User: The target is a DUF357 domain-containing protein from a Candidatus Aenigmatarchaeota archaeon.

Target sequence: MSTEEKLREEIKKWMKRLEEAVEKTRALNNKGGEFLANIKAYQSDSLHFYQKGDLIRSFEALIWAWAYLEIGKDIGILG

Starting antibody Fv, numbered sequentially along each chain (H: heavy, L: light): VH: QVQLQESGPGLVEPSGTLSLTCAVSGGSITSRDYFTWVRQTPGTGLEWIGEIDSDGKTNYNPSLKSRVTISVDKSKNQFSLKLSSVIAADTAAYYCARKSSDNYNADYWGQGTLVTVSS VL: DIQMTQSPSSLSASVGDRVSITCRASQNIYDNLNWYQQKPGKAPKLLINALGLLGSGVPSRVSGSGSGTDFTLTISSLQSEDFATYYCQQSNDDSTTFGQGTKVEIK

Backbone model:
């Protein structure tokens, strides 16, 4: 399996998991709401770049979305 | 709630320019929104015309590219379509659509507007 | 330019039927395929995106499968609100193409 094929599979897998996690997540304050909006924007970017074949930017956007989610939960602005 | 509304002349003379505007309401144009024009001809299916991002980068249907201009005006919360040198085959219902960064699993579409190319 | 071929062009079915619509791309589009539903006089509505996620308000009886060149939309138990025309759409790279549509009619 080529690096490109592996990357496509990883993006699809983690985007699906992210969608499930975001669906179960709520903002606990206004800053949490800003984090959720940014997470959703990065989800949109990831899909856009994936469809354009720009897998590097797609994966980058996916990582940022996950980071905002995990940090937001860790600092208590997302639940 | 975000809403889109197409406007423009419903009748265009052959060889003229079809010009439509899509007004966005219920929300601002954001840096990660993508805007699309699609048409549907009588008796045929949907045809993608082109897309533009909020920064003005465009992609056009290759079969229409020589005649199509799509633009965005953030200050007016609008985007537009111009199709030059129109012929009878350009008679169609024209739709504008927006993919919003707040829900990538949903598109926002206008109601569509019929444009007839006739003398 | 990527051609999208839908089959069938139309079908007749009853409420409760399982229906399937196929879409074939002229070249590999990986999984970059969306499905849309359109009712008369209305704008198209996104049913399934390229990641296989259902659009807003789309019931779980609607599903998509396939990758590469062959894709299928399935409605597991047809309901009265499902009588419509269905389109596949590829958006691989800078290219976007719709299939010609499949009309699902009441039998």
């Amino acid at each position: 399996m080529s690096t490109e094929e592996k990357l496509r599979e990883e993006i699809k897998k983690w985007m699906k998991r992210l969608e499930e996690a975001v669906e179960k997540t709520r903002a606990l304050n206004n800053k949490g709401g800003e984090f959720l909006a940014n997470i959703k924007a990065y989800q949109s970017d990831s899909l856009h770049f994936y469809q354009k074949g720009d897998l590097i930017r797609s994966f980058e956007a996916l990582i940022w979305a996950w980071a905002y989610l995990e940090i937001g939960k860790d600092i208590g602005i997302l639940g | 709630q975000v809403q889109l509304q197409e406007s423009g002349p419903g009748l265009v003379e052959p060889s003229g320019t079809l010009s439509l505007t899509c007004a966005v309401s219920g929300g601002s144009i954001t840096s990660r929104d993508y805007f699309t024009w699609v048409r549907q001809t009588p008796g045929t299916g949907l045809e993608w015309i082109g897309e533009i991002d909020s920064d003005g980068k465009t992609n056009y249907n290759p079969s229409l590219k020589s005649r199509v201009t799509i633009s965005v005006d953030k200050s007016k919360n609008q985007f537009s379509l111009k199709l030059s040198s129109v012929i009878a085959a350009d008679t169609a219902a024209y739709y504008c659509a927006r993919k919003s960064s707040d829900n990538y699993n949903a598109d926002y579409w206008g109601q569509g507007t019929l444009v007839t190319v006739s003398s | 330019d990527i051609q999208m071929t839908q089959s069938p062009s139309s079908l007749s079915a009853s409420v409760g039927d399982r229906v399937s619509i196929t879409c074939r791309a002229s070249q590999n589009i990986y999984d970059n395929l969306n499905w849309y539903q359109q009712k008369p006089g209305k704008a198209p509505k996104l049913l399934i995106n390229a990641l296989g996620l259902l659009g807003s308000g789309v019931p779980s009886r609607v599903s998509g499968s396939g990758s590469g060149t062959d894709f299928t939309l399935t409605i597991s138990s047809l309901q009265s609100e499902d009588f419509a025309t269905y389109y596949c759409q590829q958006s691989n790279d800078d290219s976007t193409t719709f299939g010609q549509g499949t009309k699902v009619e009441i039998k």

Expert: All structures and binding effects here come from computational prediction, not laboratory measurement.

User: Could H:Ser101→Asp + L:Asn32→Asp give the binder a tighter hold on the target?

Expert: No, the predicted hold is far looser. H:Ser101 in CDR-H3 rests against target Ala41, and L:Asn32 in CDR-L1 against target Tyr50 and Gln51. With both aspartates, the binder cannot be placed reliably. Burying charge beside neutral residues may be costly, but neither swap can be singled out. The starting design remains the reference.

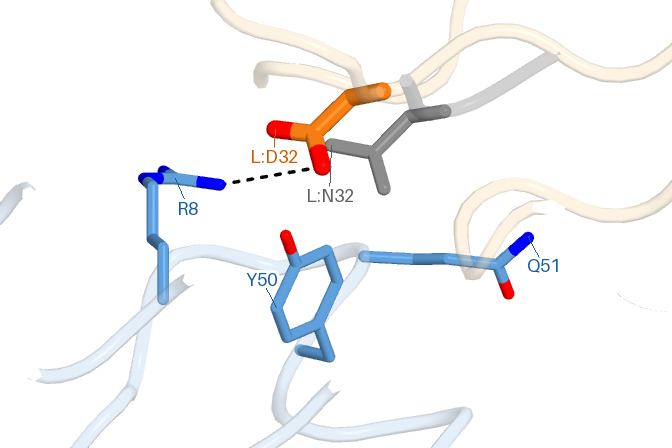
L:Asn32→Asp near target Arg8, Tyr50 and Gln51, with the old side chain gray, the new one orange and target residues blue. The close-ups each come from a single predicted structure, whose polar contacts are dashed; the text counts only contacts that most of the models share.

User: Does H:Arg32→Leu + L:Ser91→Tyr hurt binding?

Expert: Yes, it is predicted to hurt. H:Arg32 in CDR-H1 forms a salt bridge with target Asp45 and lies against Ala41 and Tyr42, while L:Ser91 in CDR-L3 hydrogen-bonds to target Gln51. Leucine cannot pair charges and tyrosine needs much more room, but the new pose is too uncertain to show which matters. The reference stays.

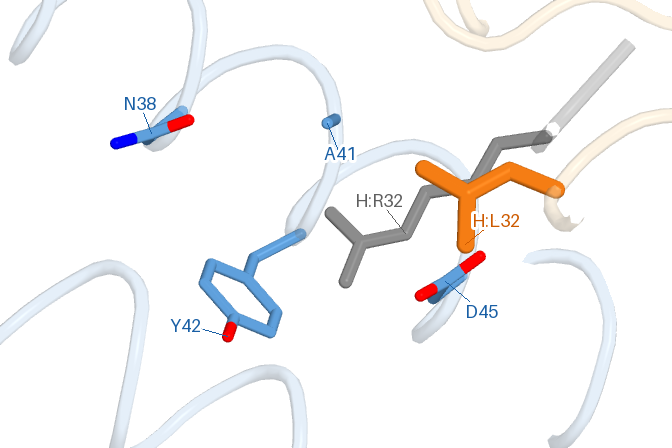
H:Arg32→Leu near target Asn38, Ala41, Tyr42 and Asp45.

User: So if I introduce L:Tyr30→Lys + L:Leu53→Phe, does binding go down?

Expert: No, predicted binding goes up. In CDR-L1, L:Tyr30 leans on target Arg8. Lysine keeps that contact, despite the like charge, and adds a salt bridge to target Glu4. In CDR-L2, L:Leu53 touches target Glu19, whereas phenylalanine settles against target Met15 and Lys16, whose hydrocarbon portions plausibly suit a ring. L:Asp31 also gains a salt bridge to target Arg8. Either swap could be responsible, and both enter the reference.

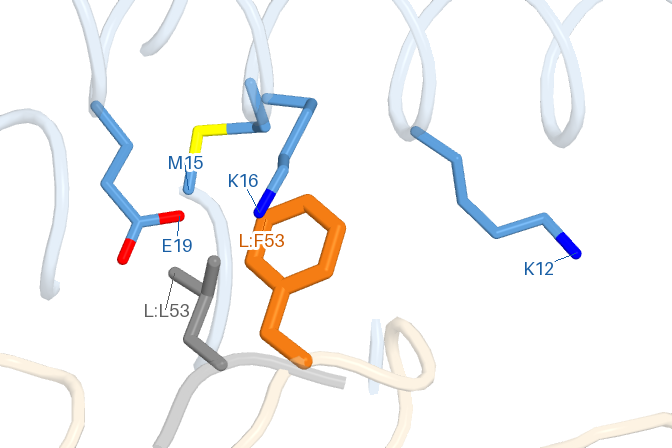
L:Leu53→Phe near target Lys12, Met15, Lys16 and Glu19.

User: How would you describe the impact of H:Lys99→Glu on binding?

Expert: Positive, by the prediction. H:Lys99 in CDR-H3 only grazes target Gln51. Glutamate sits against target His48 and hydrogen-bonds to both His48 and Gln51. Those side chains can donate hydrogen bonds, so an acceptor probably suits them better than lysine, itself a donor. This swap joins the reference.

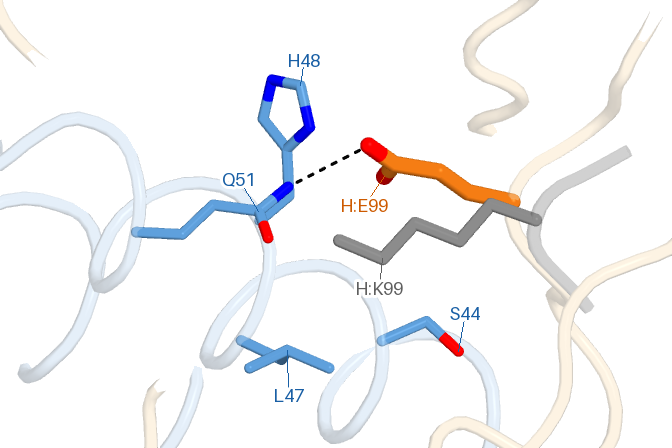
H:Lys99→Glu near target Ser44, Leu47, His48 and Gln51.

User: Would H:Asn105→Ser + L:Leu51→Gly tighten or loosen the grip on the target?

Expert: Loosen it considerably, as modelled. In CDR-H3, serine gives up the hydrogen bond from H:Asn105 to target Glu19. In CDR-L2, L:Leu51 covers target Met15, Leu47 and Tyr50, while glycine merely brushes target Lys12 and Tyr50. H:Glu99 also loses its bond to target Gln51. Uncovering that hydrophobic patch is a plausible cause, though the swaps are not separated. Neither is kept.

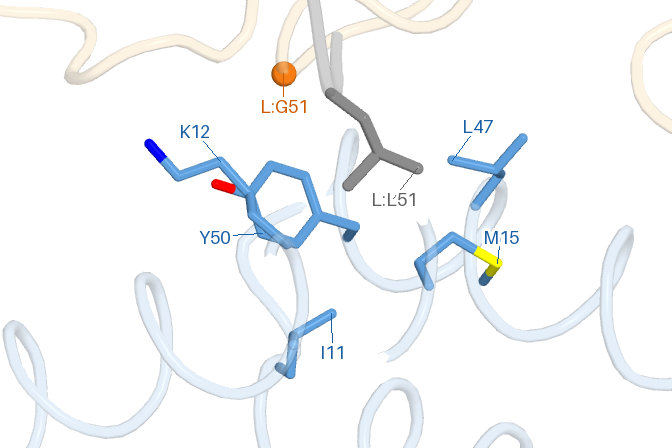
L:Leu51→Gly near target Ile11, Lys12, Met15, Leu47 and Tyr50.

User: Could H:Tyr104→Gln give the binder a tighter hold?

Expert: No, the predicted hold stays similar. H:Tyr104 in CDR-H3 spans target Met15, Gln43, Ser44 and Leu47 and hydrogen-bonds to Glu19. Glutamine retains only the Gln43 contact, while L:Phe53 picks up target Glu19. The contacts do not explain why so much can go at so little cost. The reference keeps tyrosine.

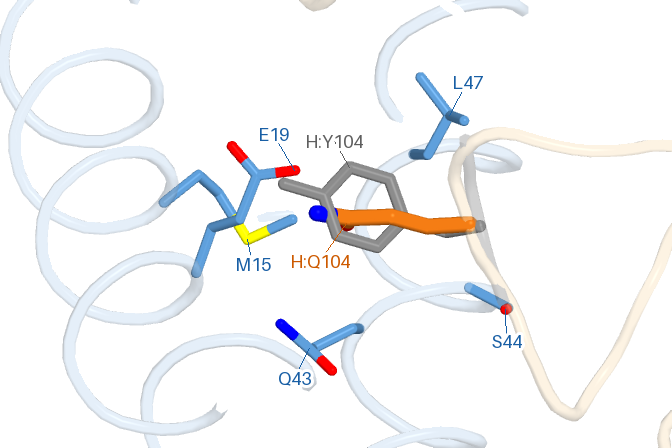
H:Tyr104→Gln near target Met15, Glu19, Gln43, Ser44 and Leu47.

User: Does H:Arg32→Glu + H:Tyr34→Gln hurt binding?

Expert: Yes, badly, according to the prediction. In the reference, H:Arg32 pairs with target Asp45 and hydrogen-bonds to Asn38 and Tyr42, while its CDR-H1 neighbor H:Tyr34 rests on target His48. The candidate has no dependable docking position. Glutamate would face a like charge and glutamine lacks the ring, so either could contribute. Both are dropped.

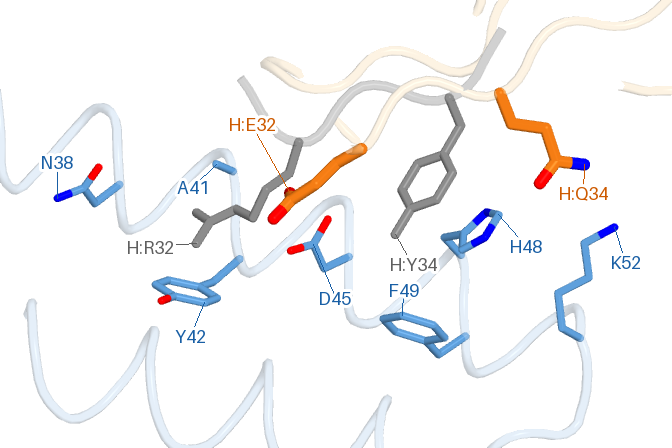
H:Arg32→Glu + H:Tyr34→Gln near target Asn38, Ala41, Tyr42, Asp45, His48, Phe49 and Lys52.

User: If I introduce H:Tyr34→Ile + L:Asp31→Ile, does binding go down?

Expert: Yes, predicted binding drops steeply. L:Asp31 in CDR-L1 forms salt bridges with target Arg8 and Lys12 and hydrogen-bonds to Tyr50, none of which an isoleucine side chain can do. The other swap removes the ring beside target His48. The resulting placement is unreliable, so blame cannot be divided. The reference stands.

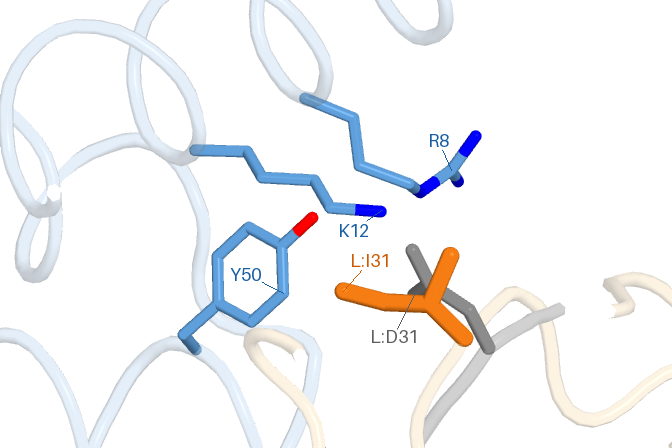
L:Asp31→Ile near target Arg8, Lys12 and Tyr50.

User: What impact does H:Glu51→Gln have on binding?

Expert: A negative one, in the prediction. The salt bridge from H:Glu51 in CDR-H2 to target Lys52 becomes a hydrogen bond, and H:Glu99 loses its bond to target Gln51. Glutamine has nearly the same shape as glutamate, which suggests that the charge itself matters. Glutamate stays.

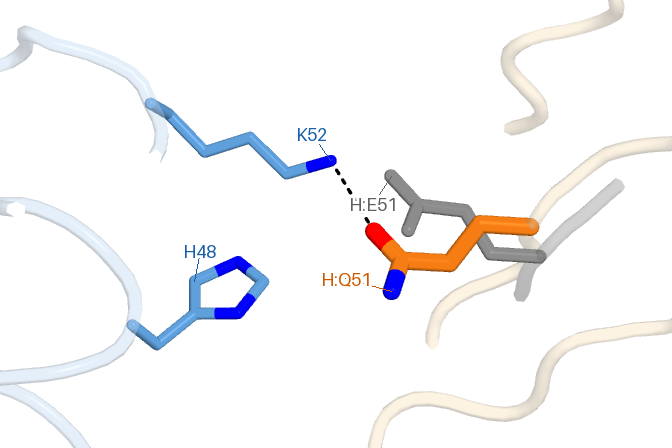
H:Glu51→Gln near target His48 and Lys52.

User: Would H:Arg32→Ile + L:Asn32→Asp tighten or loosen the grip?

Expert: Loosen it greatly, as computed. Isoleucine touches target Ala41 and Asp45 but lacks the salt bridge and hydrogen bonds of H:Arg32. L:Asp32 stays against target Gln51 and turns asparagine's hydrogen bond with target Arg8 into a salt bridge. That looks attractive, yet both candidates carrying this aspartate fare much worse, each with a second swap clouding the cause. Neither swap is adopted.

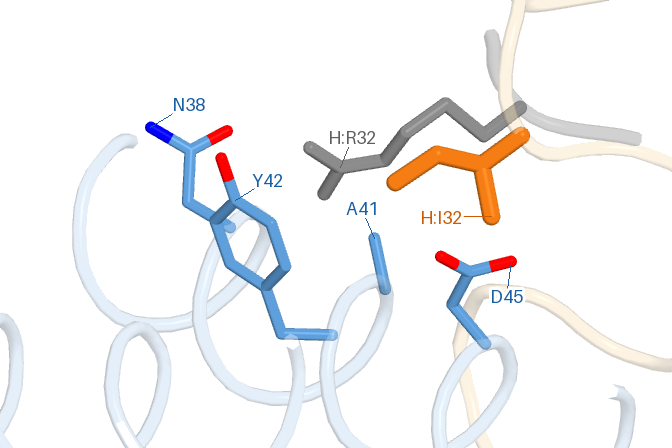
H:Arg32→Ile near target Asn38, Ala41, Tyr42 and Asp45.

User: Could L:Phe53→Asn + L:Asn92→Asp give a tighter hold?

Expert: No, a much looser hold is expected. L:Asn53 leaves target Met15 and Lys16 and barely reaches Glu19. L:92 in CDR-L3 has only marginal contact before and after. Elsewhere, L:Lys30 loses its salt bridge to target Glu4, and H:Glu99 and L:Asn32 lose interactions with target Gln51. The missing ring may be to blame, though the added charge could also matter. The reference is unchanged.

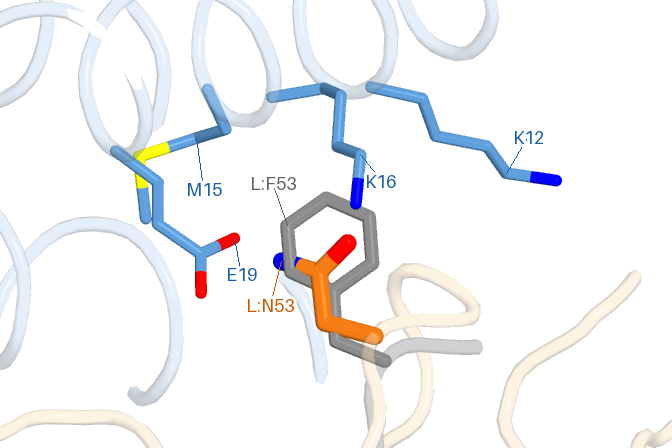
L:Phe53→Asn near target Lys12, Met15, Lys16 and Glu19.

User: Does L:Asn32→His + L:Phe53→Asn hurt binding?

Expert: Yes, the predicted harm is large. L:His32 keeps a hydrogen bond to target Arg8 and adds one to the backbone of target Tyr50, but no longer lies against Gln51. L:Asn53 finds no lasting partner, and H:Glu99 loses its bond to target Gln51. A second poor result with L:Asn53 points toward the lost ring without isolating it. Both swaps are set aside.

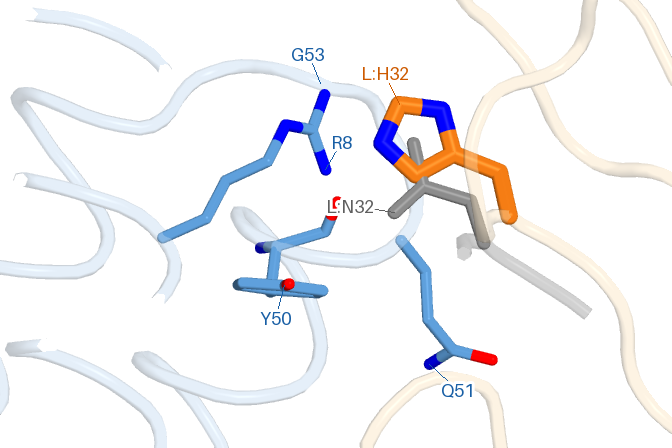
L:Asn32→His near target Arg8, Tyr50, Gln51 and Gly53.

User: So if I introduce H:Asn105→Leu + L:Asp93→Pro, does binding go down?

Expert: No, it is predicted to rise. H:Leu105 only skims target Glu19, where asparagine makes a hydrogen bond. L:93 in CDR-L3 hardly meets target Lys52 as either residue, and H:Arg32 loses its bond to target Tyr42. These contacts do not explain the gain. Proline might stiffen its loop, but that is conjecture. Both swaps pass into the reference.

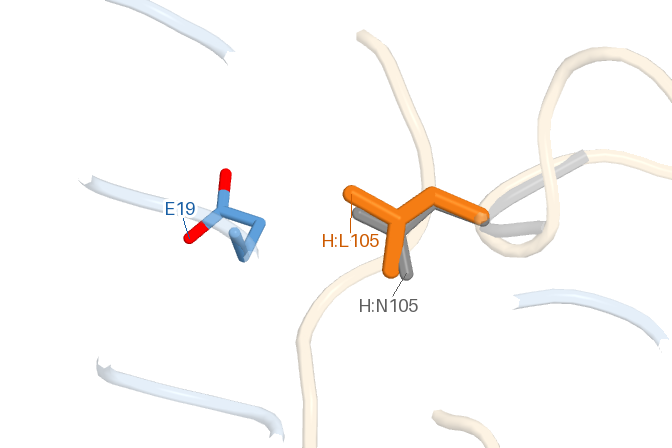
H:Asn105→Leu near target Glu19.

User: How would you describe the impact of H:Arg32→Lys + H:Leu105→Phe?

Expert: Strongly negative, as predicted. H:Lys32 touches target Ala41, Tyr42 and Asp45 but loses the salt bridge to Asp45 and the hydrogen bond to Asn38. H:Phe105 makes fuller contact with target Glu19, and H:Glu99 loses its bond to target Gln51. Arginine's longer, forked end may bridge partners that lysine cannot, although phenylalanine could share the blame. The reference stays.

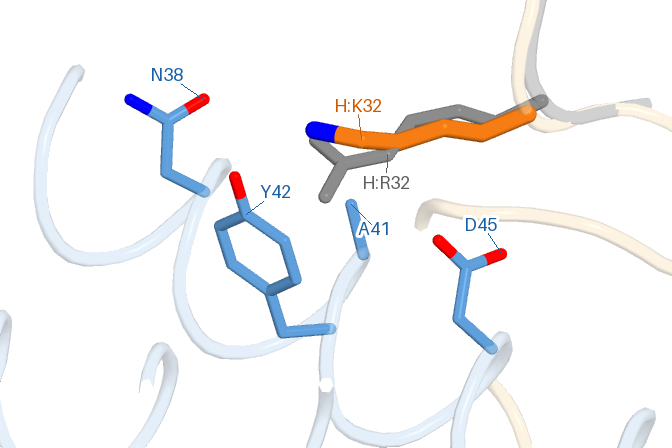
H:Arg32→Lys near target Asn38, Ala41, Tyr42 and Asp45.

User: Would H:Ser101→Thr tighten or loosen the grip?

Expert: Neither, the prediction suggests. H:Ser101 makes a backbone-to-backbone hydrogen bond with target Ala41, whereas threonine only brushes target Lys40, Ala41 and Ser44. H:Glu99 loses its bond to target Gln51, but H:Arg32 regains its bond to target Tyr42 and L:Pro93 meets target Lys52 more fully. The shifts may cancel out. Serine is retained.

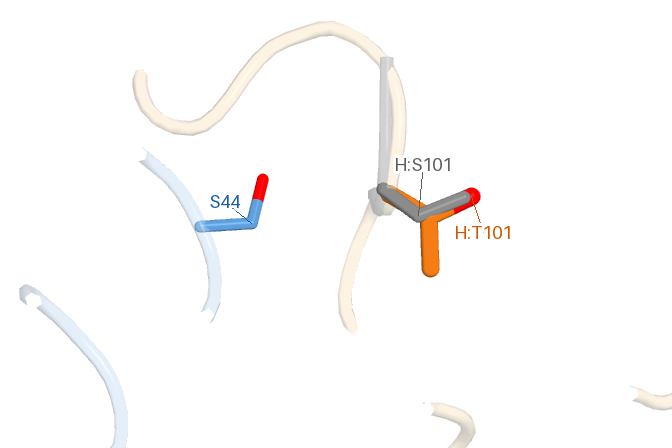
H:Ser101→Thr near target Ser44.

User: Could L:Phe53→Val give a tighter hold?

Expert: No, the modelled hold is looser. Phenylalanine reaches target Met15 and Lys16, while valine keeps no consistent contact. This lone swap suggests that hydrophobicity is not enough and the position needs size, which also fits the candidates with leucine and asparagine there. Phenylalanine stays.

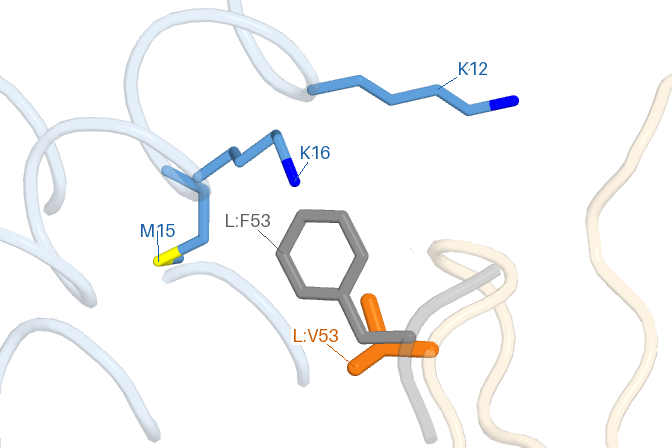
L:Phe53→Val near target Lys12, Met15 and Lys16.

User: Does H:Tyr34→Lys + H:Tyr104→Trp hurt binding?

Expert: Yes, predicted binding suffers. H:Trp104 keeps tyrosine's contacts with target Met15, Gln43, Ser44 and Leu47 and adds a hydrogen bond to Glu19. H:Lys34 still touches target His48 but brings positive charge near target Lys52. H:Glu99 loses its snug fit against target His48 and its bond to Gln51, and L:Asn32 trades its bond to target Arg8 for one to the Gln51 backbone. Repulsion may outweigh the added contact, though neither swap is tested alone. Neither is kept.

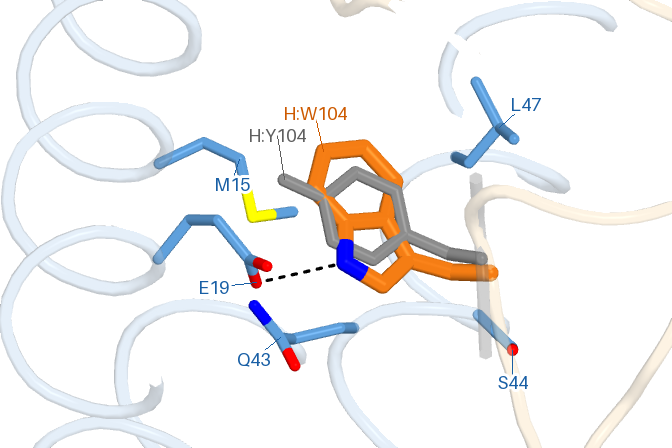
H:Tyr104→Trp near target Met15, Glu19, Gln43, Ser44 and Leu47.

User: Which design comes out best?

Expert: The one carrying H:Lys99→Glu + H:Asn105→Leu + L:Tyr30→Lys + L:Leu53→Phe + L:Asp93→Pro. It is predicted to bind far better than the start, with a confidently modelled interface.

Its sequence: VH: QVQLQESGPGLVEPSGTLSLTCAVSGGSITSRDYFTWVRQTPGTGLEWIGEIDSDGKTNYNPSLKSRVTISVDKSKNQFSLKLSSVIAADTAAYYCARESSDNYLADYWGQGTLVTVSS VL: DIQMTQSPSSLSASVGDRVSITCRASQNIKDNLNWYQQKPGKAPKLLINALGFLGSGVPSRVSGSGSGTDFTLTISSLQSEDFATYYCQQSNPDSTTFGQGTKVEIK

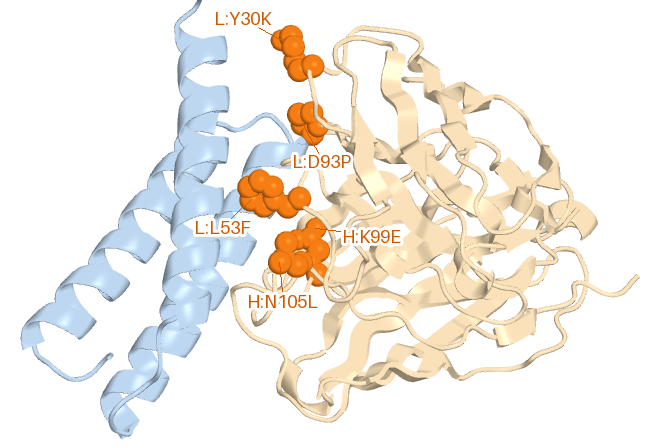
The whole final complex, with the target pale blue, the binder pale orange and side chains that differ from the start as orange spheres.

User: What does this target want from a binder?

Expert: The predictions favor matched charges along its helices. Single swaps support glutamate at H:99 for target His48 and Gln51, and at H:51 for target Lys52. Paired swaps suggest arginine at H:32 for target Asp45 and Asn38, aspartate at L:31 for target Arg8 and Lys12, and perhaps lysine at L:30 for target Glu4.

They also favor a large ring at L:53 against target Met15 and Lys16. Less directly, they support leucine at L:51 over target Met15, Leu47 and Tyr50, tyrosine at H:34 beside target His48, and asparagine at L:32 between target Arg8 and Gln51. H:104 tolerates glutamine and H:101 threonine, while H:Leu105 and L:Pro93 help as a pair for unclear reasons.

The predictions argue against shrinking L:51 or L:53, neutralizing the paired charges, placing positive charge near target Lys52, or replacing H:Arg32, even with lysine. An extra contact alone is no guarantee of better predicted binding.